Mutations at the interface of a minibinder and a Tsarbombavirus protein

The target was a coil-containing protein from Tsarbombavirus, possibly a single domain of it. Its site was a mostly helical surface on which hydrophobic side chains lay among charged ones. The binder, of 92 residues, met this surface chiefly through its long third helix, supported by neighbouring loops and helices. All structures and binding effects were computed from models of the interface, and none was measured.

Target sequence: MSDMTEREQKLLSVIQTLRGEVYDCISFMETFDADSLADSEEEGAQRLQDKEDAVEQANNVLIELGLEQ

Starting binder sequence: PSEERRELIRRLRKKPAKPLPPHLERALDVAEEDKPVMDPRIDRLVDIFLGPFAEALDEMQEIVSKVDLDEVIKQVPPEQRRKLERYKRYRR

Predicted complex (target, then binder):
Amino acid sequence: MSDMTEREQKLLSVIQTLRGEVYDCISFMETFDADSLADSEEEGAQRLQDKEDAVEQANNVLIELGLEQ
Amino acid sequence: PSEERRELIRRLRKKPAKPLPPHLERALDVAEEDKPVMDPRIDRLVDIFLGPFAEALDEMQEIVSKVDLDEVIKQVPPEQRRKLERYKRYRR
């Protein structure tokens, strides 16, 4: 049985929506080689890494909360 | 909601030349509500994603401005076009 409030359930839906949008950005950058579209190879790689890090951080918190896996 | 969250949401709504899709506008409305949260880790998780999402939107708009999406879509098989068509909403 979930202990989450209605507010928290709505926020989880927000989190999943935002995660989906960041995933779309990652997929786009991988499709169009962000390194070649950025001002430098290092900047392109950092942009992609930052998005992947954000998703990983959020996924770890979701797992810690018992909301995934 | 924190002042940082309100500031980010304000910027997100001002940046697009076109309105955000309805599901994103609804998500931002929910995040902006002034209602209590029992577990603050859930509330913080929203903020963990808002910054990267704002950056992603800016970067998508920048990258899409450099790519001729109409030409790229013509060159890919039909099953891949749906994904690329969604990126057109980031133009301008």

Each mutant was built on, and compared with, the best design up to that point, here called the incumbent.

F49I, in the binder's third helix, increased the predicted affinity. Phe49 had spread across the target's Ile15, Leu18, Arg19, Val22, Val55 and Ala58, whereas Ile49 touched only Leu18, Arg19 and Val22. A compact hydrophobic side chain may have fitted more comfortably than the ring, although the contacts alone did not explain the gain. This mutant became the incumbent.

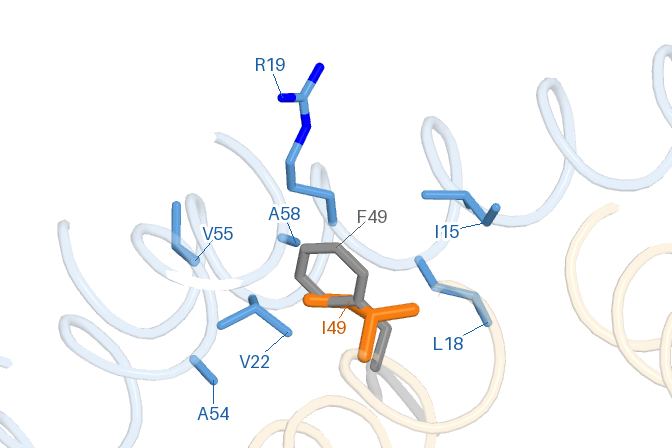
F49I near the target's Ile15, Leu18, Arg19 and Val22, with the old side chain gray, the new one orange and target residues blue. Throughout, dashed lines are the polar contacts of just the one model drawn; some don't hold up in repeat predictions, and the text doesn't count them.

A56Q + K66Q ranked worse and was discarded. In the third helix, Gln56 kept the alanine's contacts with the target's Val22 and Cys25 and added a hydrogen bond to the backbone of Glu21. Gln66 rested against the target's Leu37 but lost the lysine's hydrogen bond to its backbone. The salt bridge from the binder's Glu55 to the target's Lys51 also disappeared. Crowding at 56 or lost charge at 66 could have been responsible.

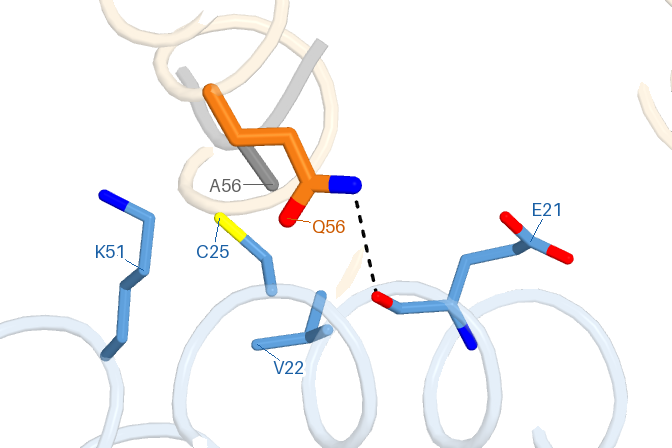
A56Q beside the target's Glu21, Val22, Cys25 and Lys51.

The calculation disfavored L24Y + A31K, in the second helix. Leu24 had lain against the target's Glu21, and Ala31 had grazed Arg7, Leu11 and Val14. Neither replacement held a steady contact, and the binder shifted, losing the contact between its Ala27 and the target's Val14. The larger side chains may have prevented this helix from seating as before.

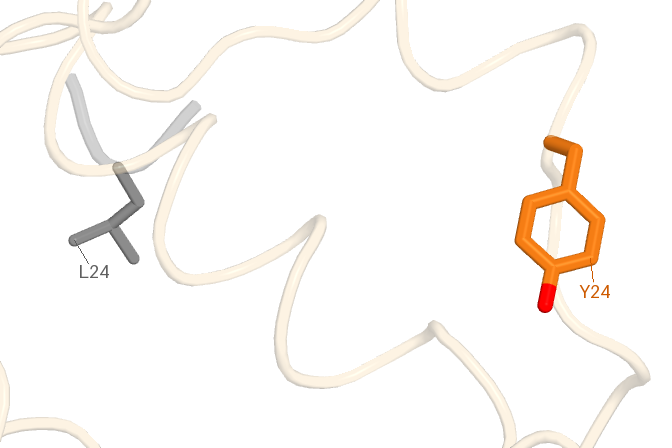
L24Y, with the old binder overlaid on the new pose and no target residue near enough to be drawn.

P52R left the predicted affinity essentially unchanged, and the incumbent stood. Like the proline in the third helix, Arg52 touched the target's Ala54, and it also formed a salt bridge with Asp50. An exposed charge pair may earn little, since both partners are already well served by water.

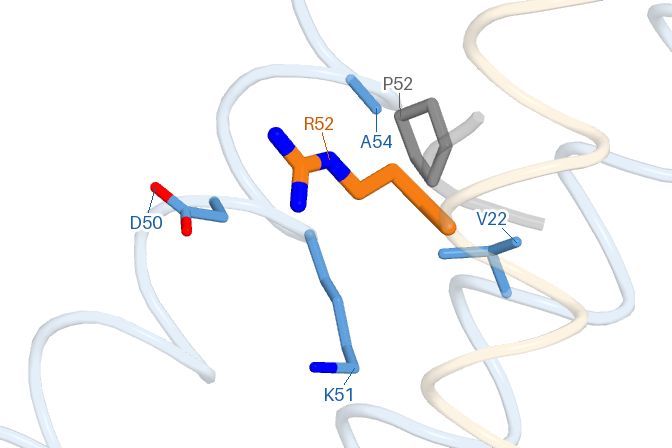
P52R with the target's Val22, Asp50, Lys51 and Ala54.

M38P + A56G was predicted to bind more tightly and became the incumbent, with F49I retained. In the loop before the third helix, Met38 had touched the target's Thr5 and made a backbone hydrogen bond to Glu8. Pro38 lay against both without that bond, and the neighbouring Val37 gained contact with the target's Leu11. Gly56 gave up the alanine's packing on the target's Val22 and Cys25, only brushing Cys25 and Lys51. Proline may have stiffened the loop, or glycine may have eased a tight spot, but neither was tested alone.

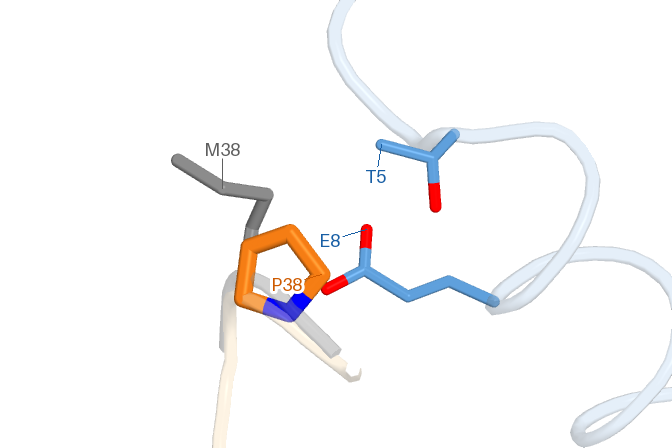
M38P next to the target's Thr5 and Glu8.

V30A + E59F ranked level with the incumbent and was not kept. In the second helix, Ala30 preserved the backbone hydrogen bond to the target's Arg7 and the contact with Lys10, but no longer reached Val14. In the third, Phe59 exchanged the glutamate's salt bridge to the target's Lys51 for packing on Phe28, while still touching Met29 and Arg47. These changes may have been individually small or may have cancelled.

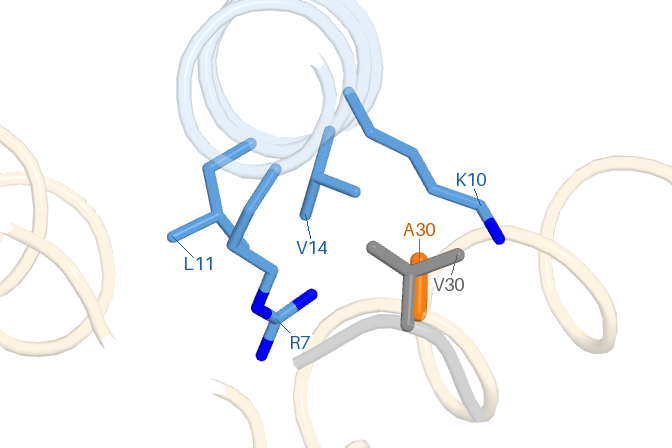
V30A facing the target's Arg7, Lys10, Leu11 and Val14.

Nor did the predicted affinity move appreciably with E33D + E59Y. The shorter Asp33, in a binder loop, kept its backbone hydrogen bond to the target's Arg7 but lost the salt bridge. Tyr59 behaved like the phenylalanine, lying against the target's Phe28, Met29 and Arg47 without pairing with Lys51. Neither salt bridge appeared indispensable, and the incumbent remained.

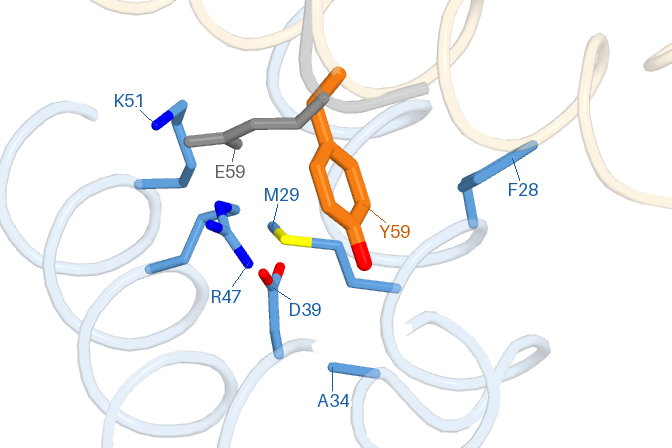
E59Y among the target's Phe28, Met29, Arg47 and Lys51.

The calculation was indifferent to P52V, which was set aside. Val52 added the target's Val22 and Lys51 to the proline's contact with Ala54, while the binder's Leu45 lost touch with the target's Leu62. Since proline, arginine and valine all ranked alike, position 52 seemed permissive.

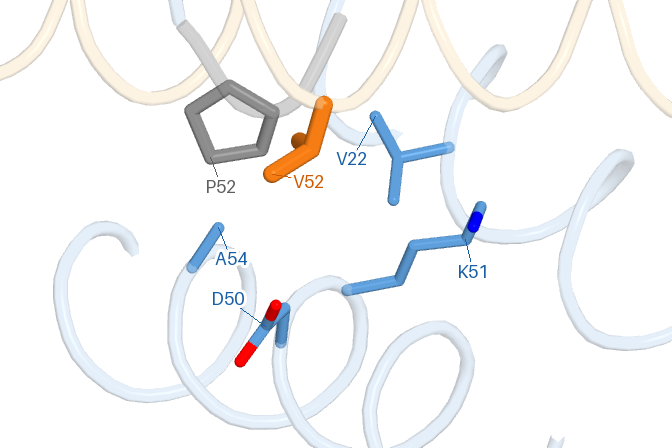
P52V with the target's Val22, Asp50, Lys51 and Ala54.

With I49R, the predicted affinity fell sharply. Arg49 left the isoleucine's place against the target's Leu18, Arg19 and Val22 and lay against Ile15 and Ala58 instead. The binder's Ile48 also lost contact with the target's Gln57. Putting a charge into a largely hydrophobic patch, near the target's own Arg19, was probably costly. Ile49 was retained.

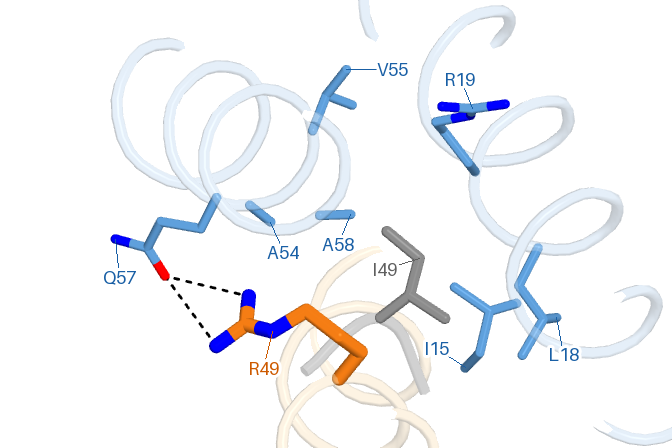
I49R amid the target's Ile15, Leu18, Arg19, Val55 and Ala58.

E55A made no clear difference to the ranking and was not adopted. Glu55, in the third helix, had formed a salt bridge with the target's Lys51, which Ala55 scarcely reached. Because this was a single mutation, it suggested fairly directly that the pair contributed little.

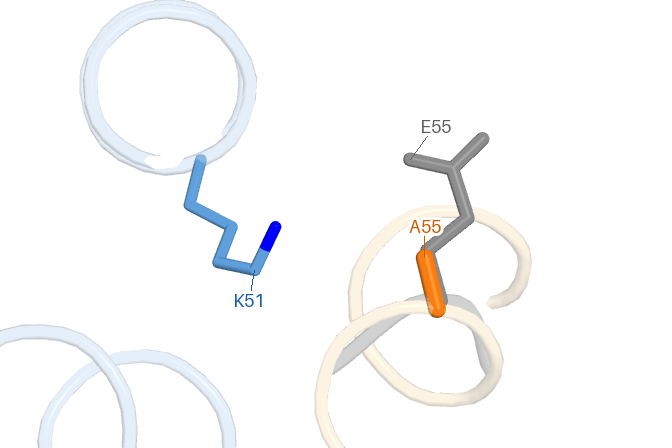
E55A opposite the target's Lys51.

L24Q + G56N was predicted to bind more weakly. Gln24 lost the leucine's contact with the target's Glu21 and found no steady partner. Asn56 filled the space left by glycine, touching the target's Val22 and Cys25 and hydrogen bonding to Lys51. Both positions had already been altered in disfavored mutants, so either could have been the cause, and both mutations were dropped.

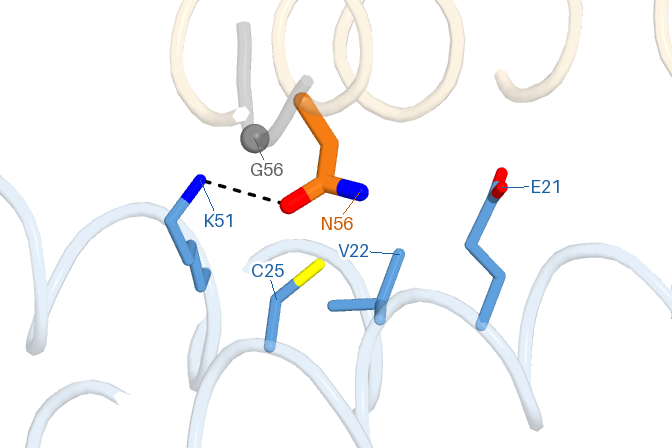
G56N beside the target's Glu21, Val22, Cys25 and Lys51.

V37I + R41P ranked far worse than the incumbent. In the loop, Ile37 failed to keep the valine's contact with the target's Leu11, while Pro41, early in the third helix, still touched the target's Leu65 as arginine had. The binder's Pro38 parted from the target's Thr5, and its Asp39 lost the backbone hydrogen bond to Glu8. Extra bulk at 37 or a constrained backbone at 41 may have displaced the loop.

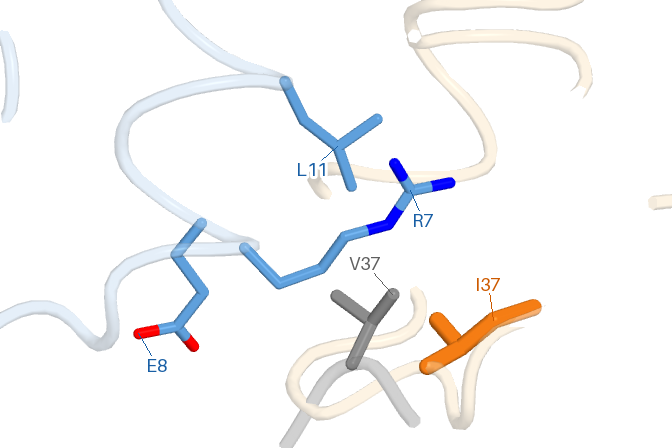
V37I near the target's Arg7, Glu8 and Leu11.

For E59D, the predicted affinity was about the same, so Glu59 stayed. Asp59 kept the contact with the target's Met29 and formed salt bridges to both Arg47 and Lys51, while the binder's Glu55 lost its pairing with Lys51. The charges seemed to rearrange without net benefit.

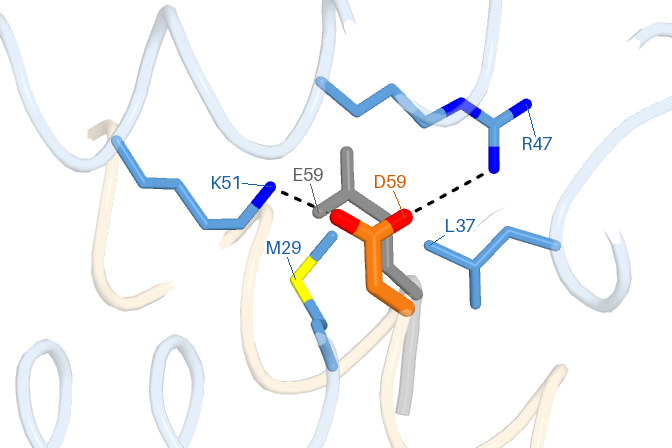
E59D with the target's Met29, Leu37, Arg47 and Lys51.

Y87F, in the fifth helix, was neither favored nor disfavored and was not carried forward. Tyr87 had rested on the target's Phe28, and Phe87 touched both Phe28 and Phe32. Either ring apparently suited this aromatic patch, with little need for the hydroxyl group.

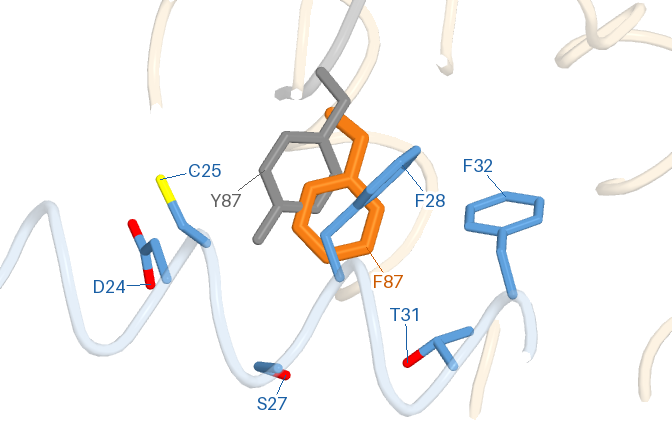
Y87F near the target's Asp24, Phe28 and Phe32.

A large decrease in predicted affinity followed V30Q + V37Y, and the incumbent stood. Gln30 reproduced the valine's contacts with the target's Arg7, Lys10 and Val14. Tyr37, however, lost hold of the target's Leu11, and the binder's Pro38 moved from Thr5 and Glu8 onto Leu11. The resemblance to V37I + R41P pointed to limited room at 37, though neither mutant isolated that position.

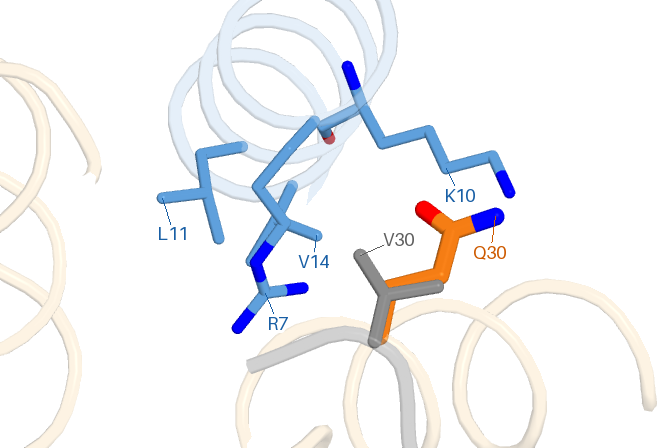
V30Q facing the target's Arg7, Lys10, Leu11 and Val14.

The predicted affinity was lower for I42R + E62W, both in the third helix, and neither was kept. Ile42 had nestled against the target's Met4, Glu8 and Leu11. Arg42 gained a salt bridge with Glu8 and reached Leu67 but abandoned Leu11, as did the binder's Val46. Trp62 gave up the glutamate's salt bridge to the target's Arg47 and only skimmed Leu37 and Ala38. Lost hydrophobic packing was a plausible cause, but the tryptophan could have contributed.

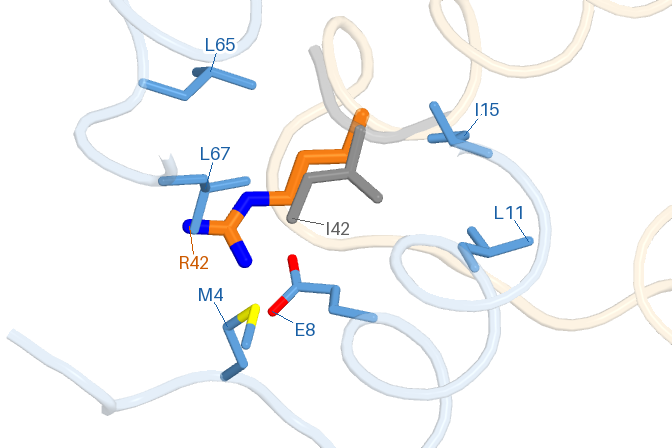
I42R among the target's Met4, Glu8, Leu11 and Leu67.

I48T ranked on a par with the incumbent and did not replace it. Ile48, in the third helix, had touched the target's Gln57 and Ala58, whereas Thr48 touched only Gln57. Its tolerance of a smaller, polar side chain suggested that this position lay at the rim of the hydrophobic contact.

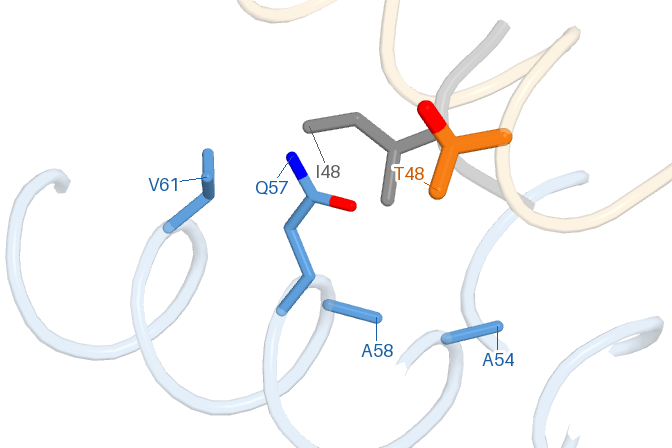
I48T beside the target's Ala54, Gln57, Ala58 and Val61.

The best design overall therefore carried M38P + F49I + A56G. It ranked far better than the starting binder, and its interface was predicted with confidence.

Final binder sequence: PSEERRELIRRLRKKPAKPLPPHLERALDVAEEDKPVPDPRIDRLVDIILGPFAEGLDEMQEIVSKVDLDEVIKQVPPEQRRKLERYKRYRR

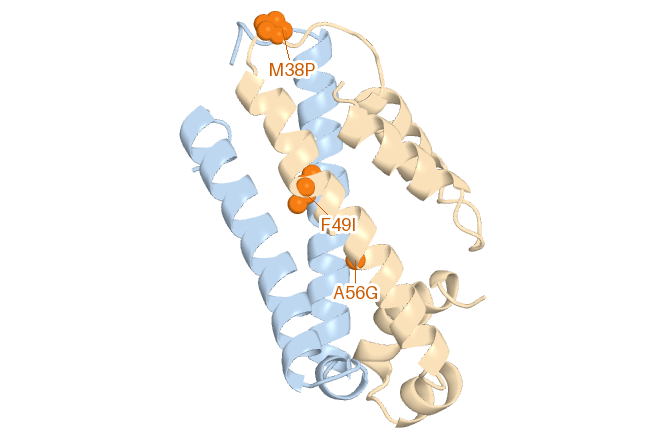
The final complex, with the target pale blue, the binder pale orange and the side chains that differ from the start as orange spheres.

Overall, the predictions favored a hydrophobic face on the binder's third helix, with Ile42, Leu45, Val46, Ile49 and Phe53 covering the target's surface around Leu11, Ile15, Leu18 and Val22. The clearest preference was at 49, where isoleucine outranked phenylalanine and arginine was strongly disfavored. The binder's Met60, Ile63, Val64, Val67 and an aromatic ring at 87 covered a second patch around the target's Phe28, Phe32 and Leu37, although of these only 87 was varied.

On the less direct evidence of paired mutations, the calculation favored Val37 and Pro38 in the binder's loop, Leu24 against the target's Glu21, and glycine at 56 opposite the target's Cys25. It argued against larger side chains at 31, 37 and 56, proline at 41, a charge at 42 and tryptophan at 62. Binder positions 48, 52, 55 and 59 tolerated substitution, and additional salt bridges at 52 or 59 brought no predicted gain. A close hydrophobic fit appeared to matter more to this target than added contacts.